Q: The target is the molybdopterin synthase sulfur carrier subunit from a Gammaproteobacteria bacterium.

Target sequence: MATLFFNSELEKITERRKIYIKSKTYKDFIEEVLSIFPDLQGSGLMEMALAIDGEIIHEPFLVAIPDNSELHFVFKISGG

Starting nanobody, numbered sequentially along the chain: QVQLVESGGGLVQAGGSLRLSCAASRSISSGATLGWYRQAPGKQRELVADIFSDGDTTYADSVKGRFTIARDNAKNTAYLQMNSLKPEDTAVYYCNAFDQYPPRYNLWGQGTQVTVSS

Here is the predicted structure of the unmutated complex.
């Protein structure tokens, strides 16, 4: 399993710092998070970048989520 | 229905210690995360500490080195050992049990008051 850590904005909604993730693909991962926290619907999870083990993934739909990886949502920097 | 009941709160002098207990009325699933949160008047509820089913723990930066969370699954109980208490630790402390797997639940106790006098 992977571990998803919440940034400070998401933590206000989830009220916890991390959860474990079973999903192996980006699509299934987003669905898993929203099933656990329905209140995150509309928070723009897919509009944030996904970092896996500290590396921002530019095309997340094309990569697998590794076991024992650390996942973070990070805000995208516009214009840049 | 599982109910969470906190105990062990009270009034204590700065530098003192308290041990909070949270008893569940029935078995908590082995996959559940147990946690302690606190809310001071006029402030948002904040995570103090949690402990996962695998024994991994998380602490707020403000309590690291002073507070210790533990769980005893045989007794369906979570503990928060609170050492070196400060007036800013004054709050209502809530127990939480969270299971991210179906049927899922996010259960809260009624809270126990901790007051730290200077």
């Amino acid at each position: 399993m992977a571990t998803l850590f919440f940034n400070s904005e998401l933590e206000k909604i989830t009220e916890r710092r991390k959860i474990y993730i079973k999903s192996k693909t980006y699509k299934d991962f987003i669905e898993e998070v929203l099933s656990i926290f329905p209140d995150l619907q509309g928070s723009g999870l897919m509009e944030m970048a996904l970092a896996i083990d500290g590396e921002i993934i530019h095309e997340p739909f094309l990569v697998a989520i590794p076991d024992n990886s650390e996942l973070h949502f990070v805000f995208k920097i516009s214009g840049g | 229905q599982v109910q969470l009941v906190e105990s062990g709160g009270g009034l204590v002098q700065a530098g003192g210690s308290l041990r909070l207990s949270c008893a569940a009325s029935r078995s908590i699933s082995s996959g559940a995360t147990l946690g302690w949160y606190r809310q001071a008047p006029g402030k948002q509820r904040e995570l103090v500490a949690d402990i996962f089913s695998d024994g991994d723990t998380t602490y707020a930066d403000s309590v690291k080195g002073r507070f210790t969370i533990a769980r005893d699954n045989a007794k369906n109980t979570a503990y928060l050992q609170m050492n070196s208490l400060k007036p800013e630790d004054t709050a209502v402390y809530y127990c939480n049990a969270f299971d991210q797997y179906p049927p899922r639940y996010n259960l809260w106790g009624q809270g126990t008051q901790v007051t730290v006098s200077s």

A: All structures here are modeled, and their effects on binding are estimates that no experiment has tested.

Q: Summarize the binding consequence of the nanobody variant with T58P and N96G.

A: Greatly reduced predicted binding. In the parent sequence, T58 in CDR2 rests against the target's R17, and N96 in CDR3 grazes its R16. The variant has no reliable docking position. Proline restricts the backbone and glycine loosens it, so either could disturb the binding surface.

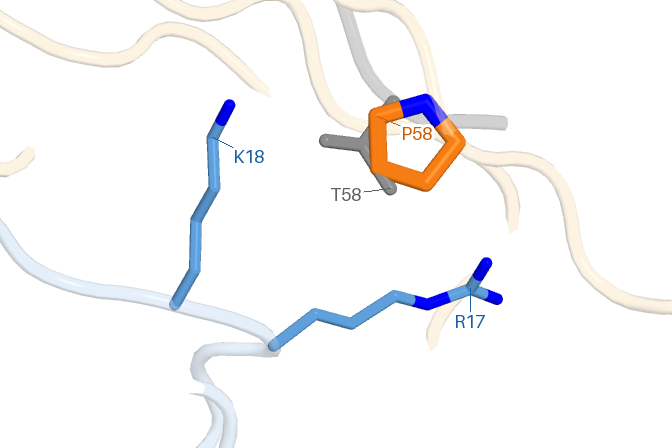
T58P near the target's R17 and K18, with the old side chain gray, the new one orange and target residues blue. Dashes in these pictures mark polar contacts in a single prediction; some don't hold up in repeat predictions, and the text doesn't count them.

Q: Do F98Y and N106P push affinity up or down?

A: Far down, by prediction. F98 in CDR3 lies against the target's R16, I36 and F37, while N106 only brushes R16. No convincing complex emerges. A hydroxyl may suit that largely greasy patch poorly, or proline may distort the loop.

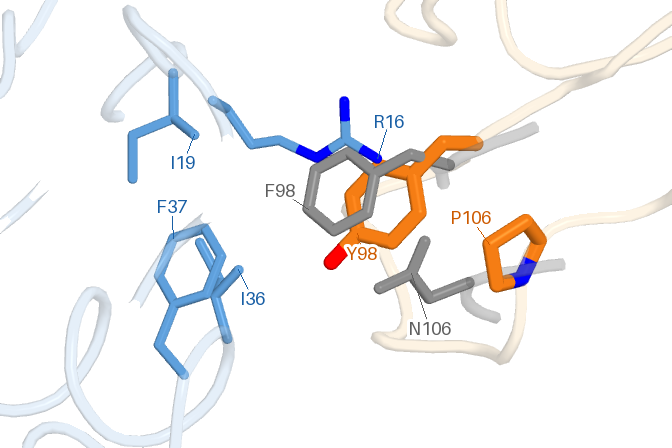
F98Y and N106P with the target's R16, I19, I36 and F37.

Q: Would D56L with Q100F help or hurt the interaction?

A: Hurt badly, with no dependable placement predicted. D56 in CDR2 forms a salt bridge with the target's K18. Q100 in CDR3 hydrogen-bonds to the backbone of target Y20 and touches I36. Neither hydrophobic replacement can supply those polar interactions.

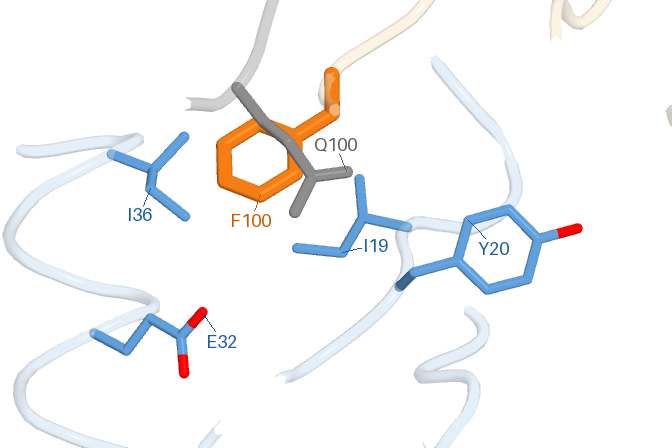
Q100F beside the target's I19, Y20, E32 and I36.

Q: Describe the change in predicted affinity from D54G and F98V.

A: It falls steeply, and the docking becomes uncertain. D54 in CDR2 both hydrogen-bonds to and leans on the target's Y20, which glycine has no side chain to do. Valine may also be too short for the patch F98 covers.

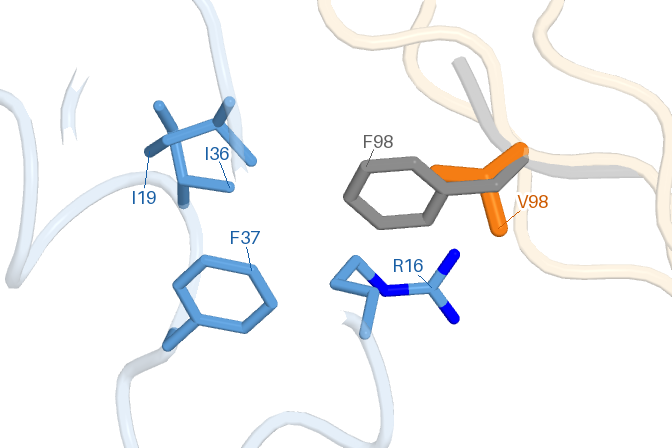
F98V laid onto the parent's pose, with the target's R16, I19, I36 and F37.

Q: How would binding shift with T58Y and R104N?

A: It would likely weaken. Tyrosine still meets the target's R17, but CDR3 position 104 gives up its hydrogen bond to S35 and its packing on the helix at S35 and I36, perhaps because asparagine is shorter. The binder's Q100 gains packing on Y20, while its L47, D54 and Y101 lose packing on R17, Y20 and K22, respectively.

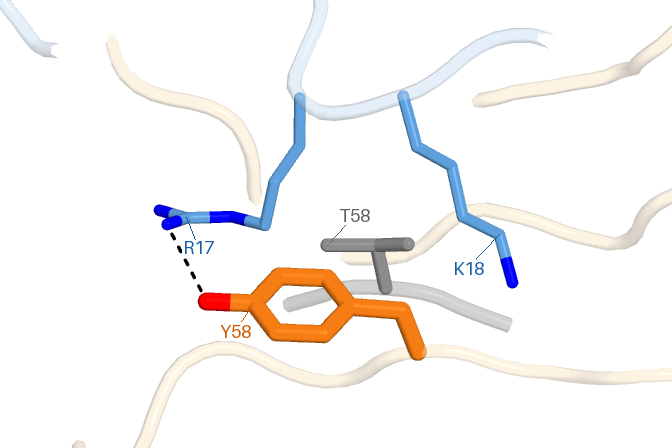
T58Y next to the target's R17 and K18.

Q: What's the binding outcome of T58E with R104Y?

A: A large predicted reduction. Glutamate could in principle pair with the target's R17, where threonine only packs, but no trustworthy arrangement appears. Replacing the flexible R104 with a ring may disrupt its hold on the target's helix, though either change could be responsible.

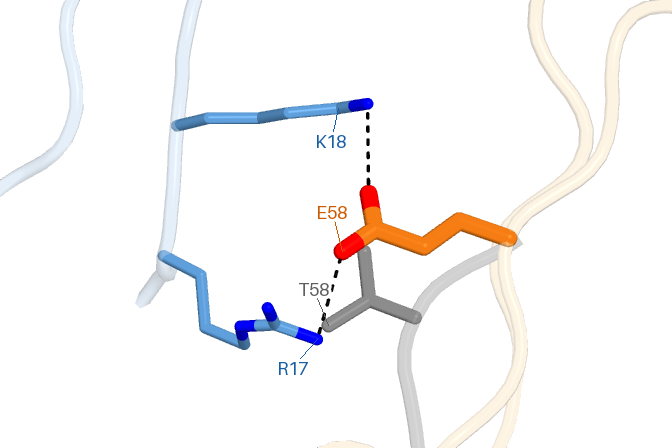
T58E next to the target's R17 and K18.

Q: Summarize the consequence of N96F and R104V.

A: Sharply reduced predicted binding, with the nanobody's position unresolved. Phenylalanine adds bulk where N96 just reaches the target's R16, and valine cannot reproduce the side-chain chemistry R104 offers S35. Every variant replacing R104 so far has fared worse, but always with a second change.

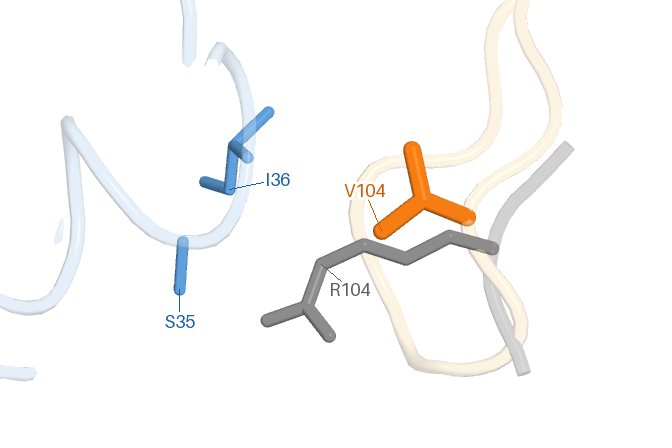
R104V beside the target's S35 and I36.

Q: I'd welcome your opinion on whether D56I and Y59R push affinity up or down.

A: Well down, in the model. The salt bridge from D56 to the target's K18 gives way to a faint touch from isoleucine. Position 59 in CDR2 keeps its hydrogen bond to R17, made through the binder's backbone. The missing charge pair is a plausible cause, though arginine also adds positive charge near an already positive surface.

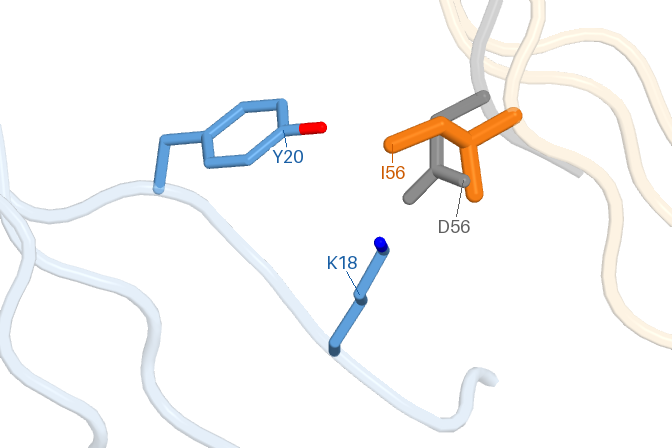
D56I with the target's K18 and Y20.

Q: Would Y59L with Y101N help or hurt?

A: Hurt, according to the prediction. Position 59 loses its backbone hydrogen bond and only skims the target's R17. In CDR3, Y101's packing on target K22 becomes a hydrogen bond from asparagine, and the binder's D54 stops packing on Y20. The new bond apparently does not cover the losses.

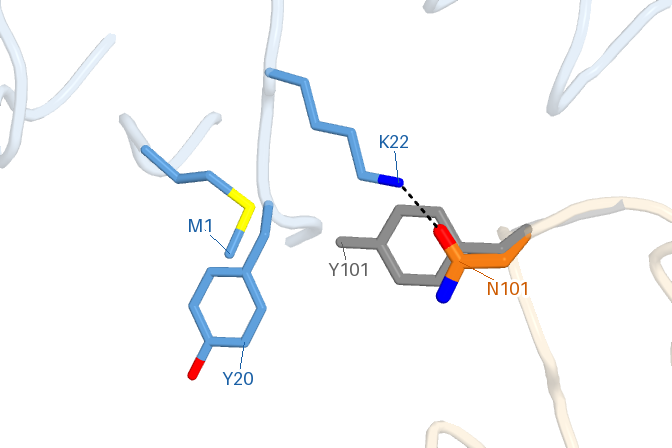
Y101N among the target's M1, Y20 and K22.

Q: Describe what F52L and T58D do to predicted affinity.

A: It falls. Aspartate keeps the packing on the target's R17 and adds a salt bridge. However, F52 in CDR2 spans target K18 and Y20, whereas leucine reaches only Y20, and the binder's D54 loses its hold on Y20. The broad ring may support this part of the interface.

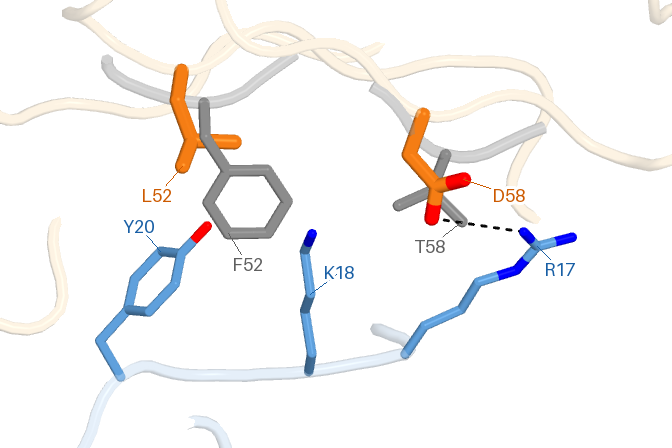
F52L and T58D with the target's R17, K18 and Y20.

Q: How would binding shift if the binder took on Y59M and F98Y?

A: It would probably weaken a great deal. With no settled complex, neither Y59's backbone bond to target R17 nor F98's packing has a clear successor. Both variants containing F98Y fare poorly, which casts suspicion on the hydroxyl without isolating it.

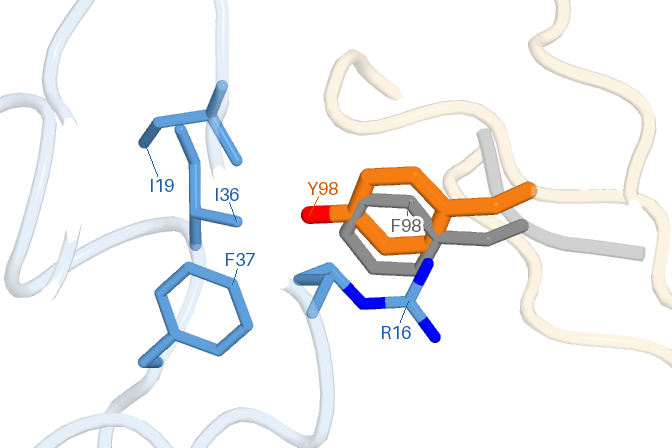
F98Y facing the target's R16, I19, I36 and F37.

Q: What's the outcome of D56M with N96E?

A: A severe predicted reduction, with no credible binding mode. Methionine cannot form D56's salt bridge to the target's K18, and any attraction between the new glutamate and target R16 does not appear to compensate.

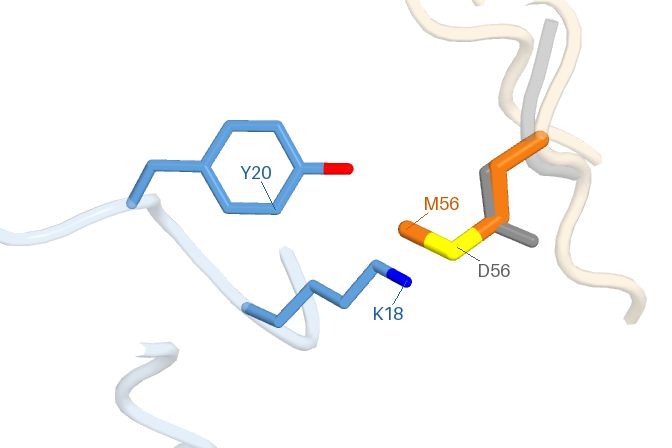
D56M laid onto the parent's pose, with the target's K18 and Y20.

Q: Summarize the consequence of G31D and P102L.

A: Enhanced predicted binding, and this variant becomes the parent sequence. Neither position 31 in CDR1 nor 102 in CDR3 holds a lasting contact with the target, before or after, and the binder's R104 loses its hydrogen bond and packing with S35. The contacts do not explain the gain, although exchanging a glycine and a proline could alter the loops' preferred shapes.

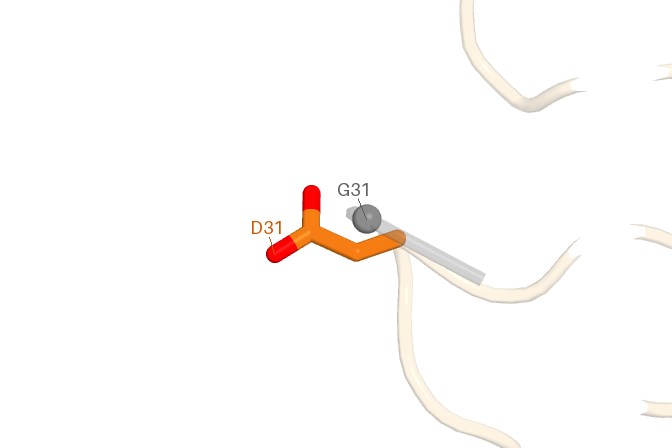
G31D, with no target residue close enough to draw.

Q: Do Y59H and Y101I push affinity up or down?

A: Steeply down, as modeled. In the new parent sequence, Y59 only grazes the target's R17, and Y101 its M1 and Y20. Yet the variant cannot be placed reliably, which such light contacts hardly explain.

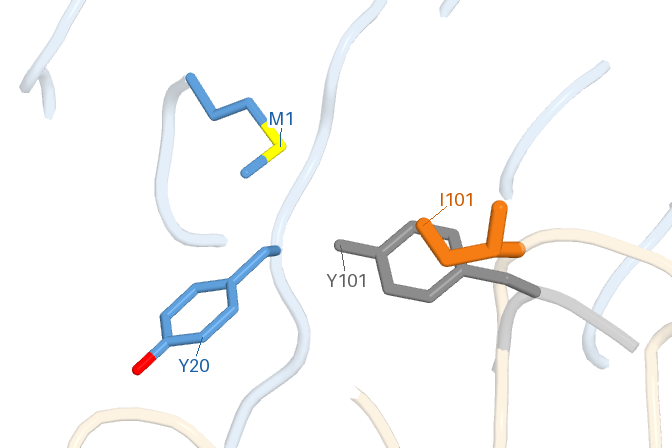
Y101I near the target's M1 and Y20.

Q: Would Y101F with Y105G help or hurt?

A: The expectation is that they hurt. Phenylalanine settles against the target's M1, while CDR3 position 105 stays without a stable contact. The binder's F98 gains packing on I19 and I36, and its Q100 on I19. In the framework, though, Y37 loses a hydrogen bond to target R16 and L47 leaves R17, which may outweigh those gains.

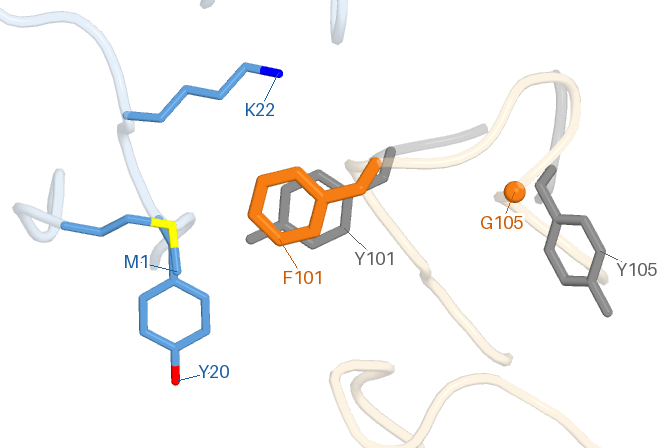
Y101F and Y105G with the target's M1, Y20 and K22.

Q: Describe the change in predicted affinity from Q100L and N106Y.

A: It drops heavily, leaving no well-defined complex. In this parent sequence, Q100 hydrogen-bonds to the backbone of target Y20 and packs on Y20 and I36, while N106 hydrogen-bonds to R16. Leucine cannot make the former bond, and tyrosine may be too bulky for the latter.

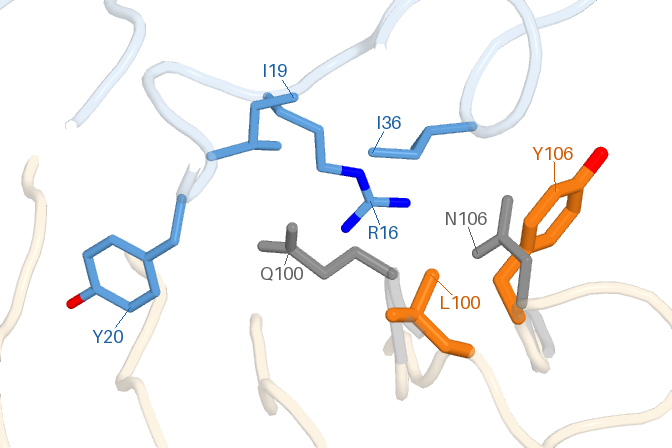
Q100L and N106Y laid onto the parent's pose, with the target's R16, I19, Y20 and I36.

Q: How would binding shift with Y59F and F98L?

A: It would probably stay about level, so the parent sequence stands. The nanobody repositions, and position 59 loses its slight touch on target R17. Where F98 meets R16 and F37, leucine meets R16, I19 and I36. The binder's D31 reaches M1 and its Q100 trades I36 for K22, but its Y37 loses a bond to the E15 backbone and its L47 leaves R17. These exchanges seem to cancel.

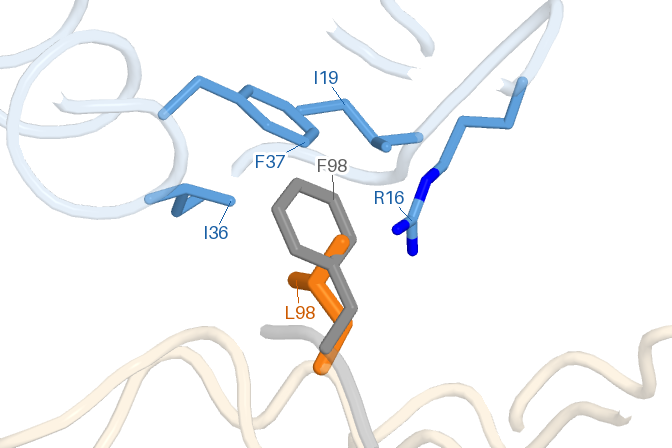
F98L, with the old binder laid onto the new pose, beside the target's R16, I19, I36 and F37.

Q: What's the binding outcome of F98I with Y105G?

A: A large predicted improvement, and both changes are kept. The pose moves, and isoleucine holds the target's R16 and F37 while adding I36. Position 105, previously out of contact, now brushes S35 and I36. The binder's D31 gains M1, and its Q100 gains K22 and E32 while leaving I36. Its L47 loses R17, and its N106 no longer bonds to R16.

A compact branched side chain and a flexible glycine may let CDR3 fit the helix better. Y105G also appears in a poorer variant with Y101F, and F98I never appears alone, so neither gets sole credit.

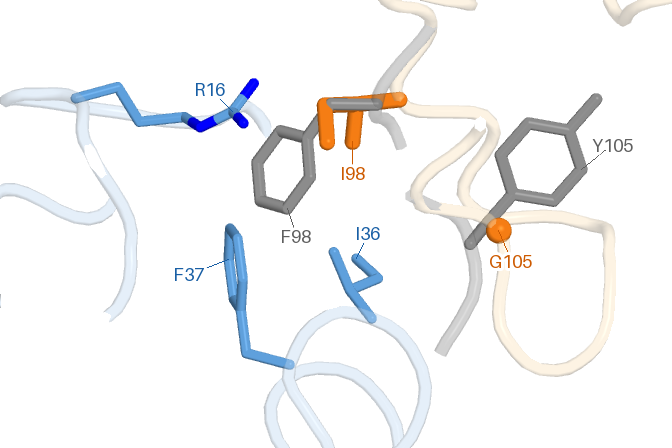
F98I and Y105G, with the old binder laid onto the new pose, beside the target's R16, I36 and F37.

Q: Which design is best overall?

A: The one carrying G31D, F98I, P102L and Y105G, which is predicted to bind far better than the start, with a confidently modeled interface.

Final sequence: QVQLVESGGGLVQAGGSLRLSCAASRSISSDATLGWYRQAPGKQRELVADIFSDGDTTYADSVKGRFTIARDNAKNTAYLQMNSLKPEDTAVYYCNAIDQYLPRGNLWGQGTQVTVSS

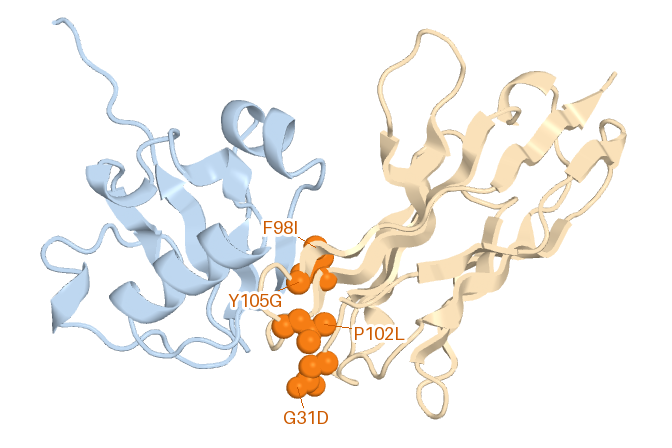
The whole final complex, with the target pale blue, the binder pale orange and the changed side chains as orange spheres.

Q: What does this target want from a binder?

A: Along the target's strand, the predictions favor an aromatic F52 over K18, I19 and Y20, an acidic D56 paired with K18, and D54 hydrogen-bonded to Y20. In the best design, the framework's Y37 and R45 hold the target's E15, and the binder's Y37 and N96 hydrogen-bond to R16.

In CDR3, they favor a hydrophobic residue at 98 against the target's R16, I36 and F37, best seen as isoleucine together with G105. They also favor a polar Q100 for the Y20 backbone, Y101 against K22, and keeping R104, whose backbone ends up bonded to S35.

They disfavor hydrophobic replacements for D56 or Q100, tyrosine or valine at 98, and new prolines at 58 or 106, although all that evidence comes from paired changes. They also give no reason to chase a single new salt bridge or hydrogen bond at the expense of the contacts around it.